Mutating an antibody Fv against ER membrane protein complex subunit 2

This site asks a binder to cover hydrophobic side chains while satisfying the charges around them. Its helices present methionine, valine and leucine among lysines and acidic residues, and its loops offer backbone groups that need well-placed hydrogen-bond partners. The target is ER membrane protein complex subunit 2 from Schizophora, possibly a single domain of it.

Target sequence: MCALYFRKWREDNERRSNDVINLWEAVFEDKVIKTGNEKNLILEQVIVAALDTARLDIAEKCIKQLSSEFPGSLRVMKFKAMQLETMERYNDAVEVLDAIIAKNENNAAPRRRKVVILLARGRRIEAIKELNEYLKKFMSDQKAWIEL

Starting Fv: VH: DVQLQESGPSLVKPSQTLSLTCSVTGDSITSNSWSWIRKFPGNRLEYMGYVTSSGSTYYNPSLKSRISITRDTSKNQYYLDLNSVTTEDTATYYCANEYNGYWGQGTLVTVSA VL: DIVLTQSPATLSVTPGNSVSLSCRASQSVDGFLHWYQQKSHESPRLLIKYADTLVSGIPSRFSGSGSGTDFTLSINSVETEDFGMYFCQQNFESPLTFGGGTKLEIK

Backbone model:
Amino acid sequence: MCALYFRKWREDNERRSNDVINLWEAVFEDKVIKTGNEKNLILEQVIVAALDTARLDIAEKCIKQLSSEFPGSLRVMKFKAMQLETMERYNDAVEVLDAIIAKNENNAAPRRRKVVILLARGRRIEAIKELNEYLKKFMSDQKAWIEL
Amino acid sequence: DVQLQESGPSLVKPSQTLSLTCSVTGDSITSNSWSWIRKFPGNRLEYMGYVTSSGSTYYNPSLKSRISITRDTSKNQYYLDLNSVTTEDTATYYCANEYNGYWGQGTLVTVSA
Amino acid sequence: DIVLTQSPATLSVTPGNSVSLSCRASQSVDGFLHWYQQKSHESPRLLIKYADTLVSGIPSRFSGSGSGTDFTLSINSVETEDFGMYFCQQNFESPLTFGGGTKLEIK
């Protein structure tokens, strides 16, 4: 029954990070494996909420559980990058984002996230360099699509 | 290119504090996180802890009551203090950022009466 | 703590032959497994990051594979400069941990 609250919040596009964490800790942490098809969706929802509320302990546990289902996945790498960013390990987060890009160069999201991190750190020249690489890649993808 | 160099005493007596300095060149110490790692005789490596770009620290729980990592941004240096050492703390000590693959050459510290 | 077990402890090889080094984790480290080379009196040198990504400047005879708990570093046609220690390292879970190493030596 607690899974219905997580599902409702997901379907209504409501983050509700504090409520997610409170429900997770109060009742649900020990029972998530019993949610079947929604287990991983709930884990991802809790990871985001944990990082929003600086609950790194919860985030790490949930990332570990998610990784057991999807070893080597870019989804898990994304959450690790977010965790490092929350820990104020910004260059380490960028290193993980670069690894995601190396494994799937068509994914624009990690490139945009790098630019955001560099700008937030006041690294304007490096951010412009990354933005230019992003636009170069995007233009290349458009050309390839058109020629097909 | 980023370079790291360890410095400090090569011999420390039991019960004293082991103090090491890492000098960083080629990058600002505030732009990255920086670690201490040690290699025991027999090639076992142990991660000791780090200091973040904002100055926050993490310590391996096996060491947390004995370890302190600090920095001096004006000198572009960070430091390791390990209290109450024993002969089991004899190791080669490295400063590093392992995510980016930056390592110092290491300094051997022997703990001996 | 995640224990990384490397095998063999020592590997003797004639230059020109190919070898594989193993690293097994006590629990999943996902793809957060990295390979280092350390020659005598030198700094550790990152070879492979995230299981299979070759670091810029590292010769293409080095390659990595694996995910989860079982990882392999392969060296195709070993050269004389390749002899030394090889360590795997995980940064998936704190504390970060290292394998015991494999010594690659001339046969």
């Amino acid at each position: 029954m607690c899974a219905l609250y997580f599902r409702k919040w997901r379907e209504d596009n409501e983050r509700r990070s504090n409520d997610v964490i409170n429900l997770w800790e109060a009742v649900f942490e020990d029972k998530v494996i019993k949610t079947g098809n929604e287990k991983n969706l709930i884990l991802e929802q809790v990871i985001v909420a944990a990082l929003d509320t600086a609950r790194l302990d919860i985030a790490e546990k949930c990332i570990k559980q998610l990784s057991s289902e999807f070893p080597g996945s870019l989804r898990v790498m994304k959450f690790k990058a977010m965790q490092l960013e929350t820990m104020e390990r910004y260059n380490d987060a960028v290193e993980v984002l670069d690894a995601i890009i190396a494994k799937n160069e068509n994914n624009a999201a990690p490139r945009r996230r790098k630019v955001v991190i560099l700008l937030a750190r006041g690294r304007r020249i490096e951010a412009i360099k990354e933005l230019n690489e992003y636009l170069k890649k995007f233009m290349s993808d458009q050309k390839a699509w058109i020629e097909l | 290119d980023v370079q790291l160099q360890e410095s400090g005493p090569s011999l420390v007596k039991p019960s004293q504090t082991l103090s090491l300095t890492c000098s960083v060149t080629g990058d600002s110490i505030t732009s990255n996180s920086w670690s201490w790692i040690r290699k025991f005789p027999g090639n076992r490596l142990e991660y000791m802890g780090y200091v973040t770009s904002s100055g926050s620290t993490y310590y391996n729980p096996s060491l947390k009551s004995r370890i302190s990592i600090t920095r001096d941004t004006s000198k572009n240096q960070y430091y390791l203090d390990l209290n109450s050492v024993t002969t089991e703390d004899t190791a080669t000590y490295y400063c590093a950022n392992e995510y980016n693959g930056y390592w110092g050459q290491g300094t051997l510290v022997t703990v001996s009466a | 703590d995640i224990v990384l077990t490397q095998s063999p402890a020592t590997l003797s090889v004639t230059p020109g032959n190919s070898v594989s080094l193993s690293c097994r984790a006590s629990q999943s480290v996902d793809g957060f497994l990295h390979w280092y080379q350390q020659k005598s009196h030198e700094s550790p040198r990152l070879l492979i990051k995230y299981a299979d990504t070759l670091v810029s400047g590292i010769p293409s005879r080095f390659s990595g594979s694996g995910s989860g708990t079982d990882f392999t570093l392969s060296i195709n046609s070993v050269e004389t400069e390749d002899f030394g220690m090889y360590f795997c390292q995980q940064n998936f879970e704190s504390p970060l941990t290292f394998g015991g190493g494999t010594k690659l030596e001339i046969k």

All structures and binding outcomes here are computer predictions, with nothing measured. Numbering runs sequentially along each chain and follows no antibody scheme. Each mutant is built on the baseline, the best design so far, and replaces it only if predicted to be better.

The first mutant combines heavy-chain Ser31 to Gly with light-chain Asp30 to Ser, Phe92 to Tyr and Glu93 to Gln. Ser31 hydrogen-bonds through its backbone to target Asn91, and Asp30 bonds to target Ser67 and Gly72. Phe92 lies against target Ile63, Lys64, Ser67 and Lys80, while Glu93 pairs with that lysine at 64. Computed against the baseline, the outcome is strongly negative for binding. No reliable pose emerges, so no single mutation can be blamed.

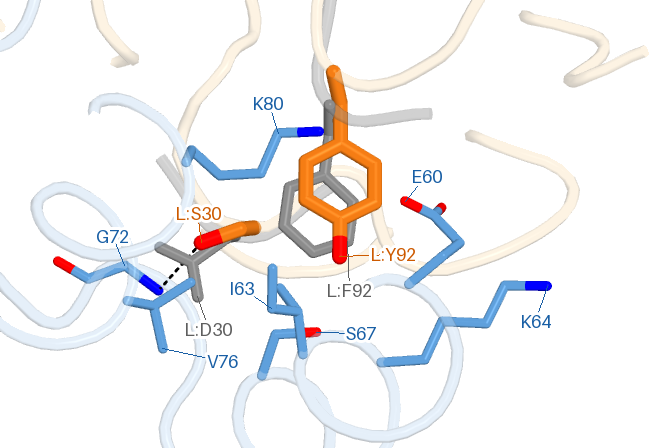
Light-chain Phe92 to Tyr and Asp30 to Ser near target Ile63, Lys64, Ser67, Gly72 and Lys80, with old side chains gray, new ones orange and target residues blue. Dashes in these pictures mark polar contacts in a single prediction; the text follows the consensus of the predictions, so the two can differ.

Next comes heavy-chain Tyr99 to Phe, in CDR-H3, where the tyrosine rests on target Leu84, Arg89 and Asp92. In terms of predicted binding, this makes the Fv far inferior to the baseline. The complex cannot be placed with confidence. Only a hydroxyl is removed, and since it has no evident hydrogen bond, the contacts do not explain the loss.

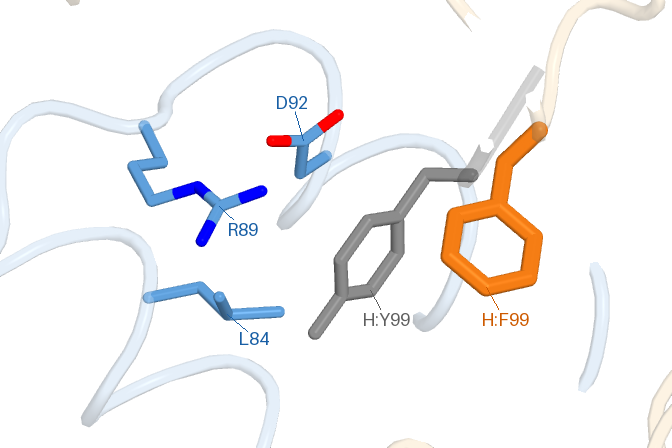
Heavy-chain Tyr99 to Phe, laid onto the earlier design's pose, beside target Leu84, Arg89 and Asp92.

Light-chain Phe92 to Met replaces the CDR-L3 ring that spans target Ile63, Lys64, Ser67 and Lys80. With methionine introduced, predicted affinity falls sharply, and no dependable pose remains. A flexible chain probably cannot replace the broad ring against isoleucine and the hydrocarbon stems of the lysines.

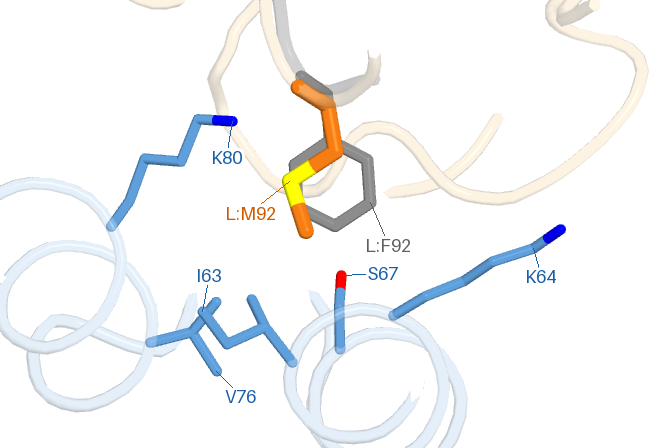
Light-chain Phe92 to Met among target Ile63, Lys64, Ser67, Val76 and Lys80.

Another mutant joins heavy-chain Thr52 to Ile and Tyr99 to Phe with light-chain Glu93 to Gln and Ser94 to Asp. Thr52 grazes the target's Met87 to Arg89 stretch, and Ser94 makes a backbone hydrogen bond to target Glu60. Tyr99 and Glu93 hold the contacts already described. The prediction is a large regression from the baseline, again without a trustworthy pose. Phe99 alone does as much on this background, so the other mutations cannot be judged.

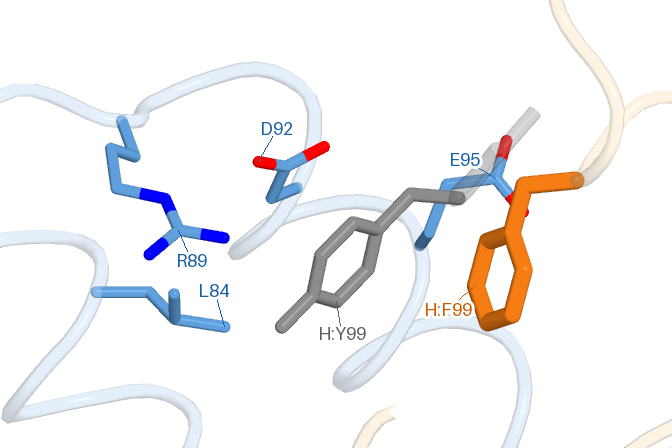
Heavy-chain Tyr99 to Phe near target Leu84, Arg89, Asp92 and Glu95.

Heavy-chain Asn32 to Leu and Thr52 to Ser now accompany light-chain Tyr50 to Val and Asp52 to Tyr. Asn32 touches target Asn91, and Thr52 is peripheral. In CDR-L2, Tyr50 covers target Met77, Val96 and Ala99, and Asp52 forms a salt bridge with target Lys103. The computed outcome is negative relative to the baseline. Ser52 gains a hydrogen bond to target Glu88, but Leu32 makes little contact, Val50 retains only target Ala99, and Tyr52 finds no steady partner. Lost hydrophobic cover and the broken salt bridge are plausible causes.

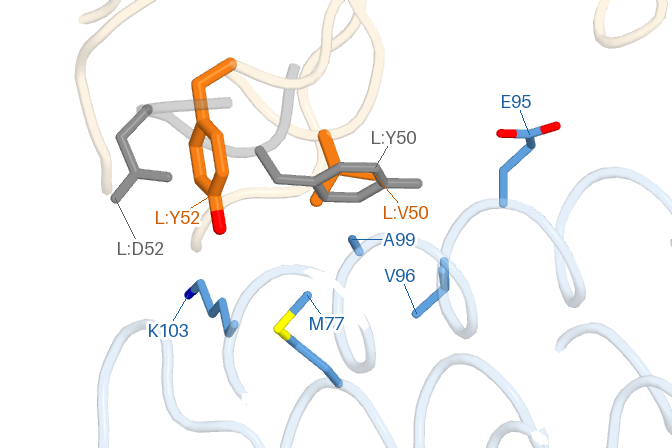
Light-chain Tyr50 to Val and Asp52 to Tyr facing target Met77, Val96, Ala99 and Lys103.

Heavy-chain Ser53 to Trp alters a CDR-H2 residue that hydrogen-bonds to the backbone of target Glu88. This is expected to make the binder inferior to the baseline. The indole leans on target Glu88 and Tyr90, but that bond disappears, as does the one between heavy-chain Ser33 and target Asp92. Bulk seems a poor exchange for polar contacts here.

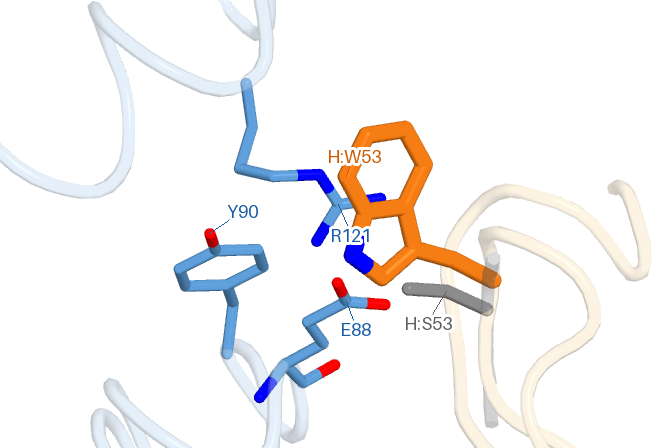
Heavy-chain Ser53 to Trp beside target Glu88, Tyr90 and Arg121.

Heavy-chain Thr52 to Ser is then tested alone, trimming a residue that only brushes target Met87, Glu88 and Arg89. With serine introduced, predicted affinity rises, and this mutant becomes the baseline. Ser52 settles against target Glu88, and heavy-chain Ser56 gains a hydrogen bond to that glutamate, although Ser53 loses its own. Removing the methyl group may let the loop sit more closely.

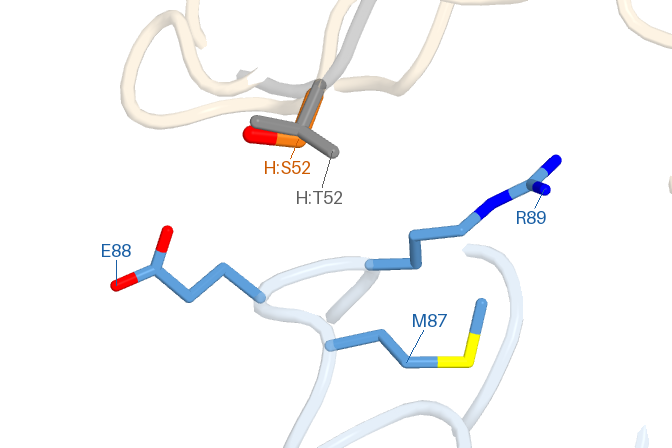
Heavy-chain Thr52 to Ser next to target Met87, Glu88 and Arg89.

Heavy-chain Ser53 to Asp changes a residue now only loosely touching target Glu88, Tyr90 and Arg121. The model predicts an improvement on the baseline, and the mutation is kept. Asp53 bonds backbone to backbone with target Glu88, packs against Arg89 and Tyr90, and hydrogen-bonds to the backbones of Tyr90 and Asn91. Heavy-chain Ser31 loses its bond. A short carboxylate accepts hydrogen bonds from backbone amides well, which may explain why it suits this loop better than tryptophan.

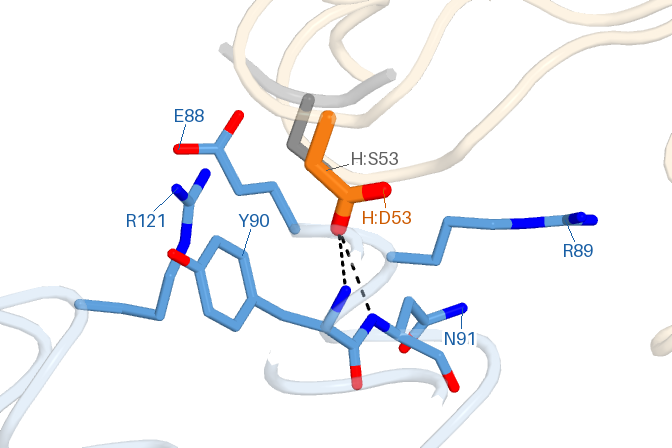
Heavy-chain Ser53 to Asp with target Glu88, Arg89, Tyr90, Asn91 and Arg121.

The next mutant carries heavy-chain Ser31 to Asp and light-chain Asp30 to Asn, Gly31 to Leu and Thr53 to Ile. Asp30 contacts target Ser67, Pro71 and Gly72, whereas Ser31, Gly31 and Thr53 merely skim target Asn91, Gly72 and Lys103, respectively. Computed against the baseline, the outcome is positive for binding, and all four are carried forward.

Heavy-chain Asp31 restores the backbone bond to target Asn91, though heavy-chain Asp53 loses its backbone pairing with Glu88. Light-chain Asn30 bonds to target Ser67 and the backbones of Pro71 and Ser73, and neighboring Ser28 now also engages Ser67. Light-chain Leu31 covers target Gly72, Met77 and Lys103, while Ile53 covers Ala99 and Lys103. Added nonpolar packing and an amide able to donate hydrogen bonds probably help, but their shares cannot be separated.

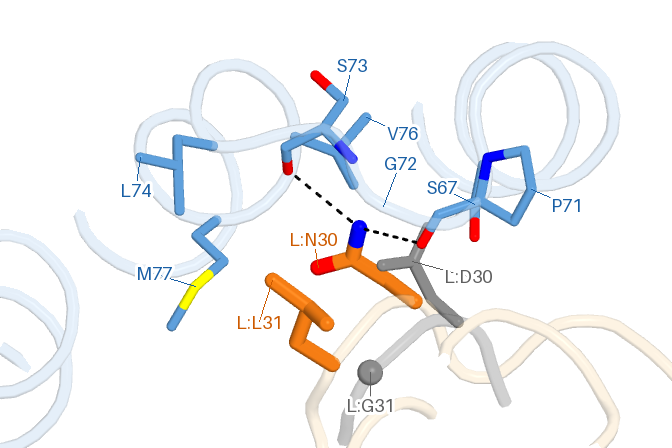
Light-chain Asp30 to Asn and Gly31 to Leu along target Ser67, Pro71, Gly72, Ser73, Val76 and Met77.

Heavy-chain Asn32 to Thr is combined with light-chain Ser28 to His, Asn30 to Leu and Phe92 to Gln. These replace the contact with target Asn91, the new CDR-L1 hydrogen bonds and the ring beside target Ile63. Predicted binding is inferior to the baseline's. Thr32 hardly reaches the target, His28 and Leu30 pack without hydrogen bonding, and Gln92 keeps only target Lys80. The salt bridge from heavy-chain Glu98 to target Arg89 also goes. Polar and aromatic losses likely both contribute.

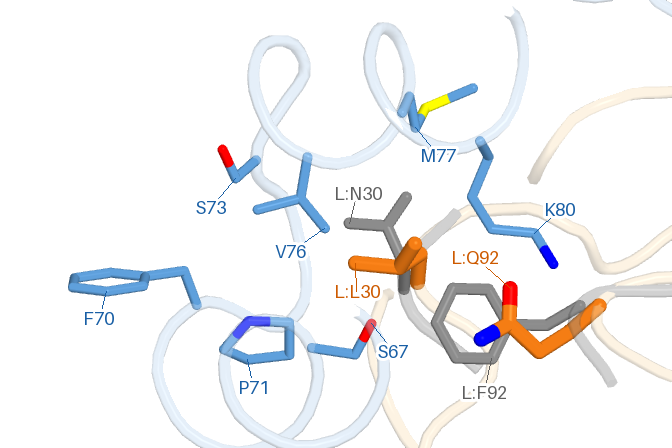
Light-chain Asn30 to Leu and Phe92 to Gln near target Ser67, Pro71, Val76, Met77 and Lys80.

Heavy-chain Ser33 to Tyr comes with light-chain Ser28 to Thr, Asn30 to Leu and Phe32 to Glu. Ser33 currently bonds to target Arg89, Ser28 and Asn30 hold the region around target Ser67, and Phe32 sits on target Met77, Lys80 and Val96. With these introduced, predicted affinity drops steeply. Tyr33 and Glu32 scarcely touch the target, and Leu30 again makes no hydrogen bonds, though Thr28 still bonds to the Ser67 backbone. Swapping a ring for a charge over the hydrophobic patch is a likely contributor.

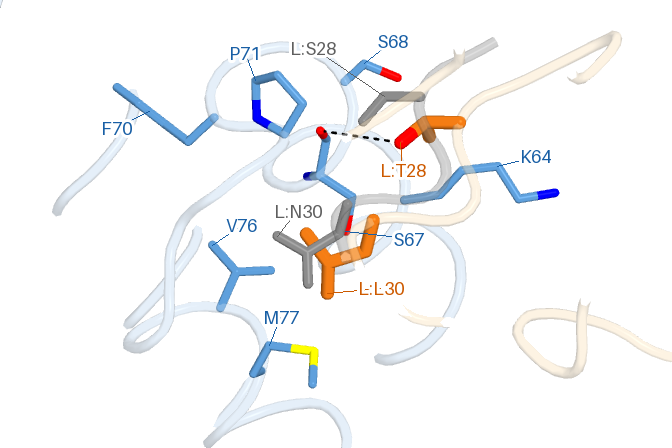
Light-chain Asn30 to Leu and Ser28 to Thr beside target Ser67, Ser68, Pro71, Val76 and Met77.

An all heavy-chain set follows: Asn32 to Ala, Ser33 to Thr, Glu98 to Thr and Asn100 to Arg. Asn32 touches target Asn91, Ser33 and Glu98 engage target Arg89, and Asn100 bonds to target Glu95. The prediction is essentially no change, so the baseline stays. Ala32 and Thr98 give up contact, while Thr33 bonds to target Arg89 and Asp92 and Arg100 forms a salt bridge with Glu95. Gains and losses may cancel.

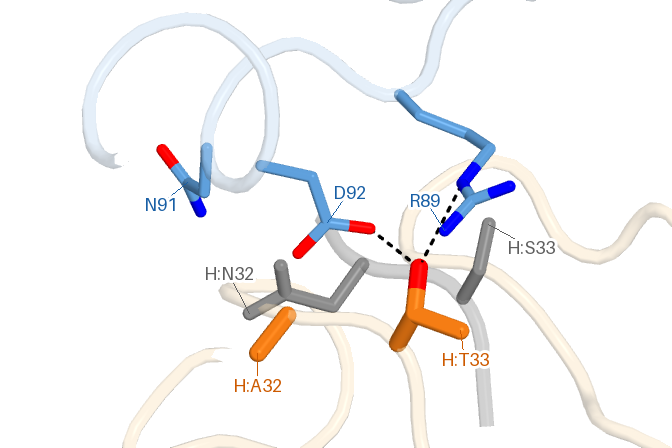
Heavy-chain Ser33 to Thr and Asn32 to Ala near target Arg89, Asn91 and Asp92.

Heavy-chain Tyr99 to Phe returns, with the tyrosine now resting on target Leu84, Asp92 and Val96. The computed outcome is about flat for binding, and tyrosine is retained. Phe99 keeps Leu84 and Asp92, though a few contacts elsewhere lapse. Given the earlier steep loss, the mutation's effect appears to depend on background, perhaps because a better-anchored light chain now steadies the pose.

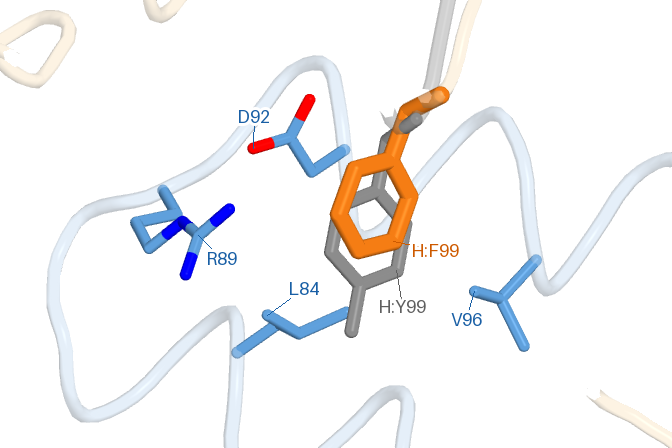
Heavy-chain Tyr99 to Phe against target Leu84, Arg89, Asp92 and Val96.

Heavy-chain Asn100 to Arg, on its own, replaces the hydrogen-bond partner of target Glu95. This is predicted to leave the binder on par with the baseline, and it is not adopted. Arg100 only grazes target Asn91 and Glu95, without the salt bridge seen earlier. A nearby opposite charge apparently does not guarantee a useful pair.

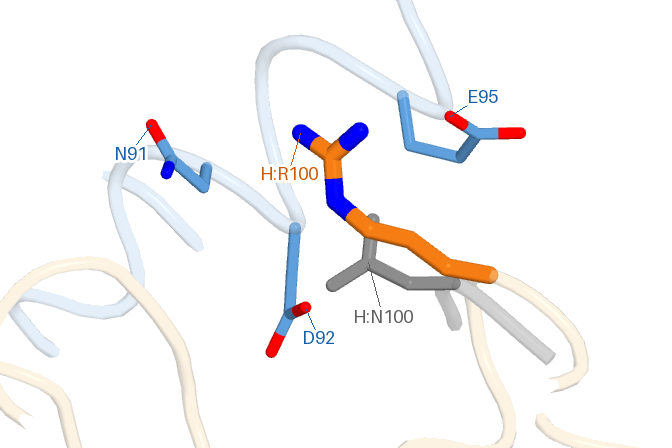
Heavy-chain Asn100 to Arg near target Asn91, Asp92 and Glu95.

Heavy-chain Asn32 to Arg and Tyr50 to Glu are paired with light-chain Asn30 to Arg and Asp52 to Glu. Asn32 touches target Asn91, and Tyr50 brushes target Met87 and Arg89. Asn30 grips the target's Pro71 loop, and Asp52 pairs with target Lys103. With these introduced, predicted affinity falls heavily and no credible pose is found. Long charged side chains may fit poorly, but the cause is unresolved.

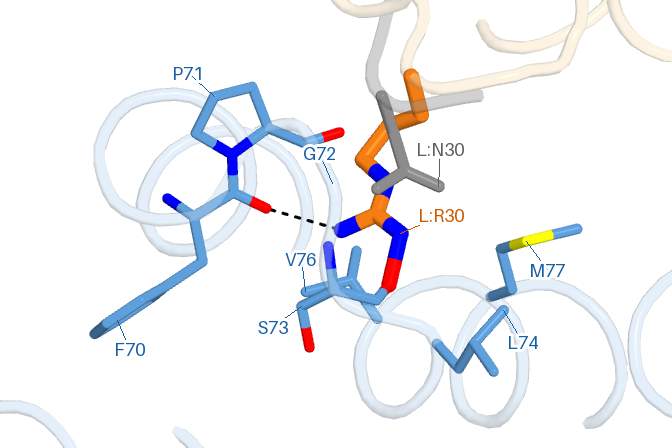
Light-chain Asn30 to Arg beside the target stretch from Phe70 to Met77.

Heavy-chain Asp31 to Thr, Tyr50 to Gly and Asn100 to Asp come with light-chain Asn30 to Tyr. The old residues contact target Asn91, Met87 and Arg89 faintly, Glu95, and the Pro71 loop, respectively. The model predicts a regression from the baseline. Thr31 loses the backbone bond, Gly50 has no steady contact, and Asp100 bonds to target Asn91 but sits near the like charge of Glu95. Tyr30 bonds to the backbones of target Leu66 and Ser67, while light-chain Ser28 loses its hold. Repulsion and the rearranged CDR-L1 contacts may both cost binding.

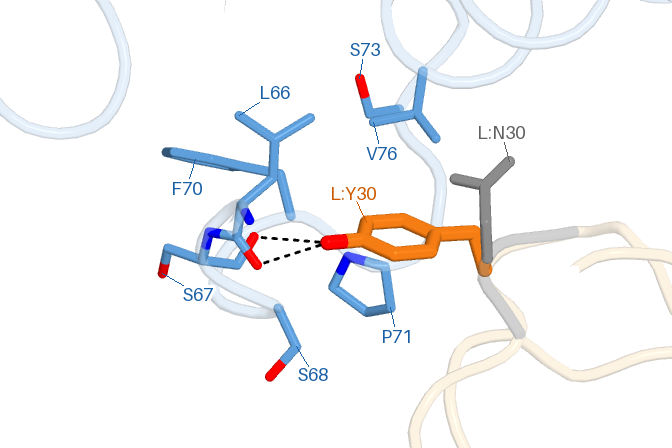
Light-chain Asn30 to Tyr among target Leu66, Ser67, Ser68, Phe70, Pro71 and Val76.

The best design overall carries heavy-chain Ser31 to Asp, Thr52 to Ser and Ser53 to Asp, with light-chain Asp30 to Asn, Gly31 to Leu and Thr53 to Ile. It is predicted to bind far better than the start, with a confidently modelled interface.

Final Fv: VH: DVQLQESGPSLVKPSQTLSLTCSVTGDSITDNSWSWIRKFPGNRLEYMGYVSDSGSTYYNPSLKSRISITRDTSKNQYYLDLNSVTTEDTATYYCANEYNGYWGQGTLVTVSA VL: DIVLTQSPATLSVTPGNSVSLSCRASQSVNLFLHWYQQKSHESPRLLIKYADILVSGIPSRFSGSGSGTDFTLSINSVETEDFGMYFCQQNFESPLTFGGGTKLEIK

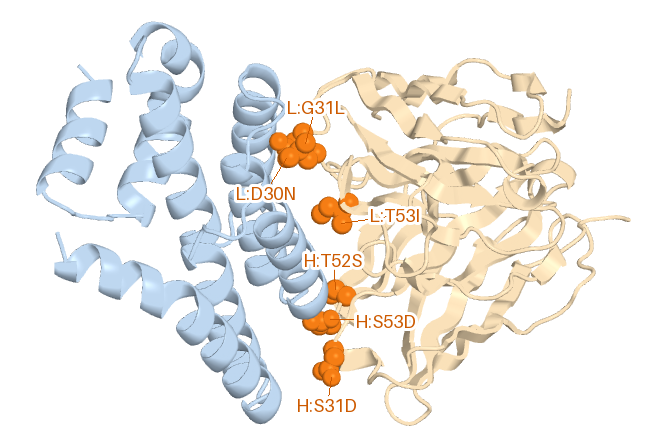
The whole final complex, with the target pale blue, the binder pale orange and side chains that differ from the start as orange spheres.

The predictions favor broad nonpolar cover across the target's helices. Light-chain Phe32 and Tyr50, flanked by aliphatic Leu31 and Ile53, cover the patch formed by target Met77, Val96 and Ala99. Light-chain Phe92 lies between target Ile63 and Lys80, and heavy-chain Tyr99 rests on target Leu84, with tyrosine the safer ring across backgrounds.

At the target's loops, the predictions favor compact polar residues: light-chain Ser28 and Asn30 around target Ser67 to Ser73, and heavy-chain Asp31, Ser52 and Asp53 around target Glu88 to Asn91. The best design also keeps salt bridges from light-chain Lys49, Asp52 and Glu93 to target Glu95, Lys103 and Lys64, and from heavy-chain Glu98 to target Arg89. The predictions disfavor methionine at light-chain 92 and tryptophan at heavy-chain 53. Less certainly, since these changes come only in combinations, they argue against removing the light-chain rings at 32 and 50, enlarging light-chain Asn30, or placing an acid beside target Glu95.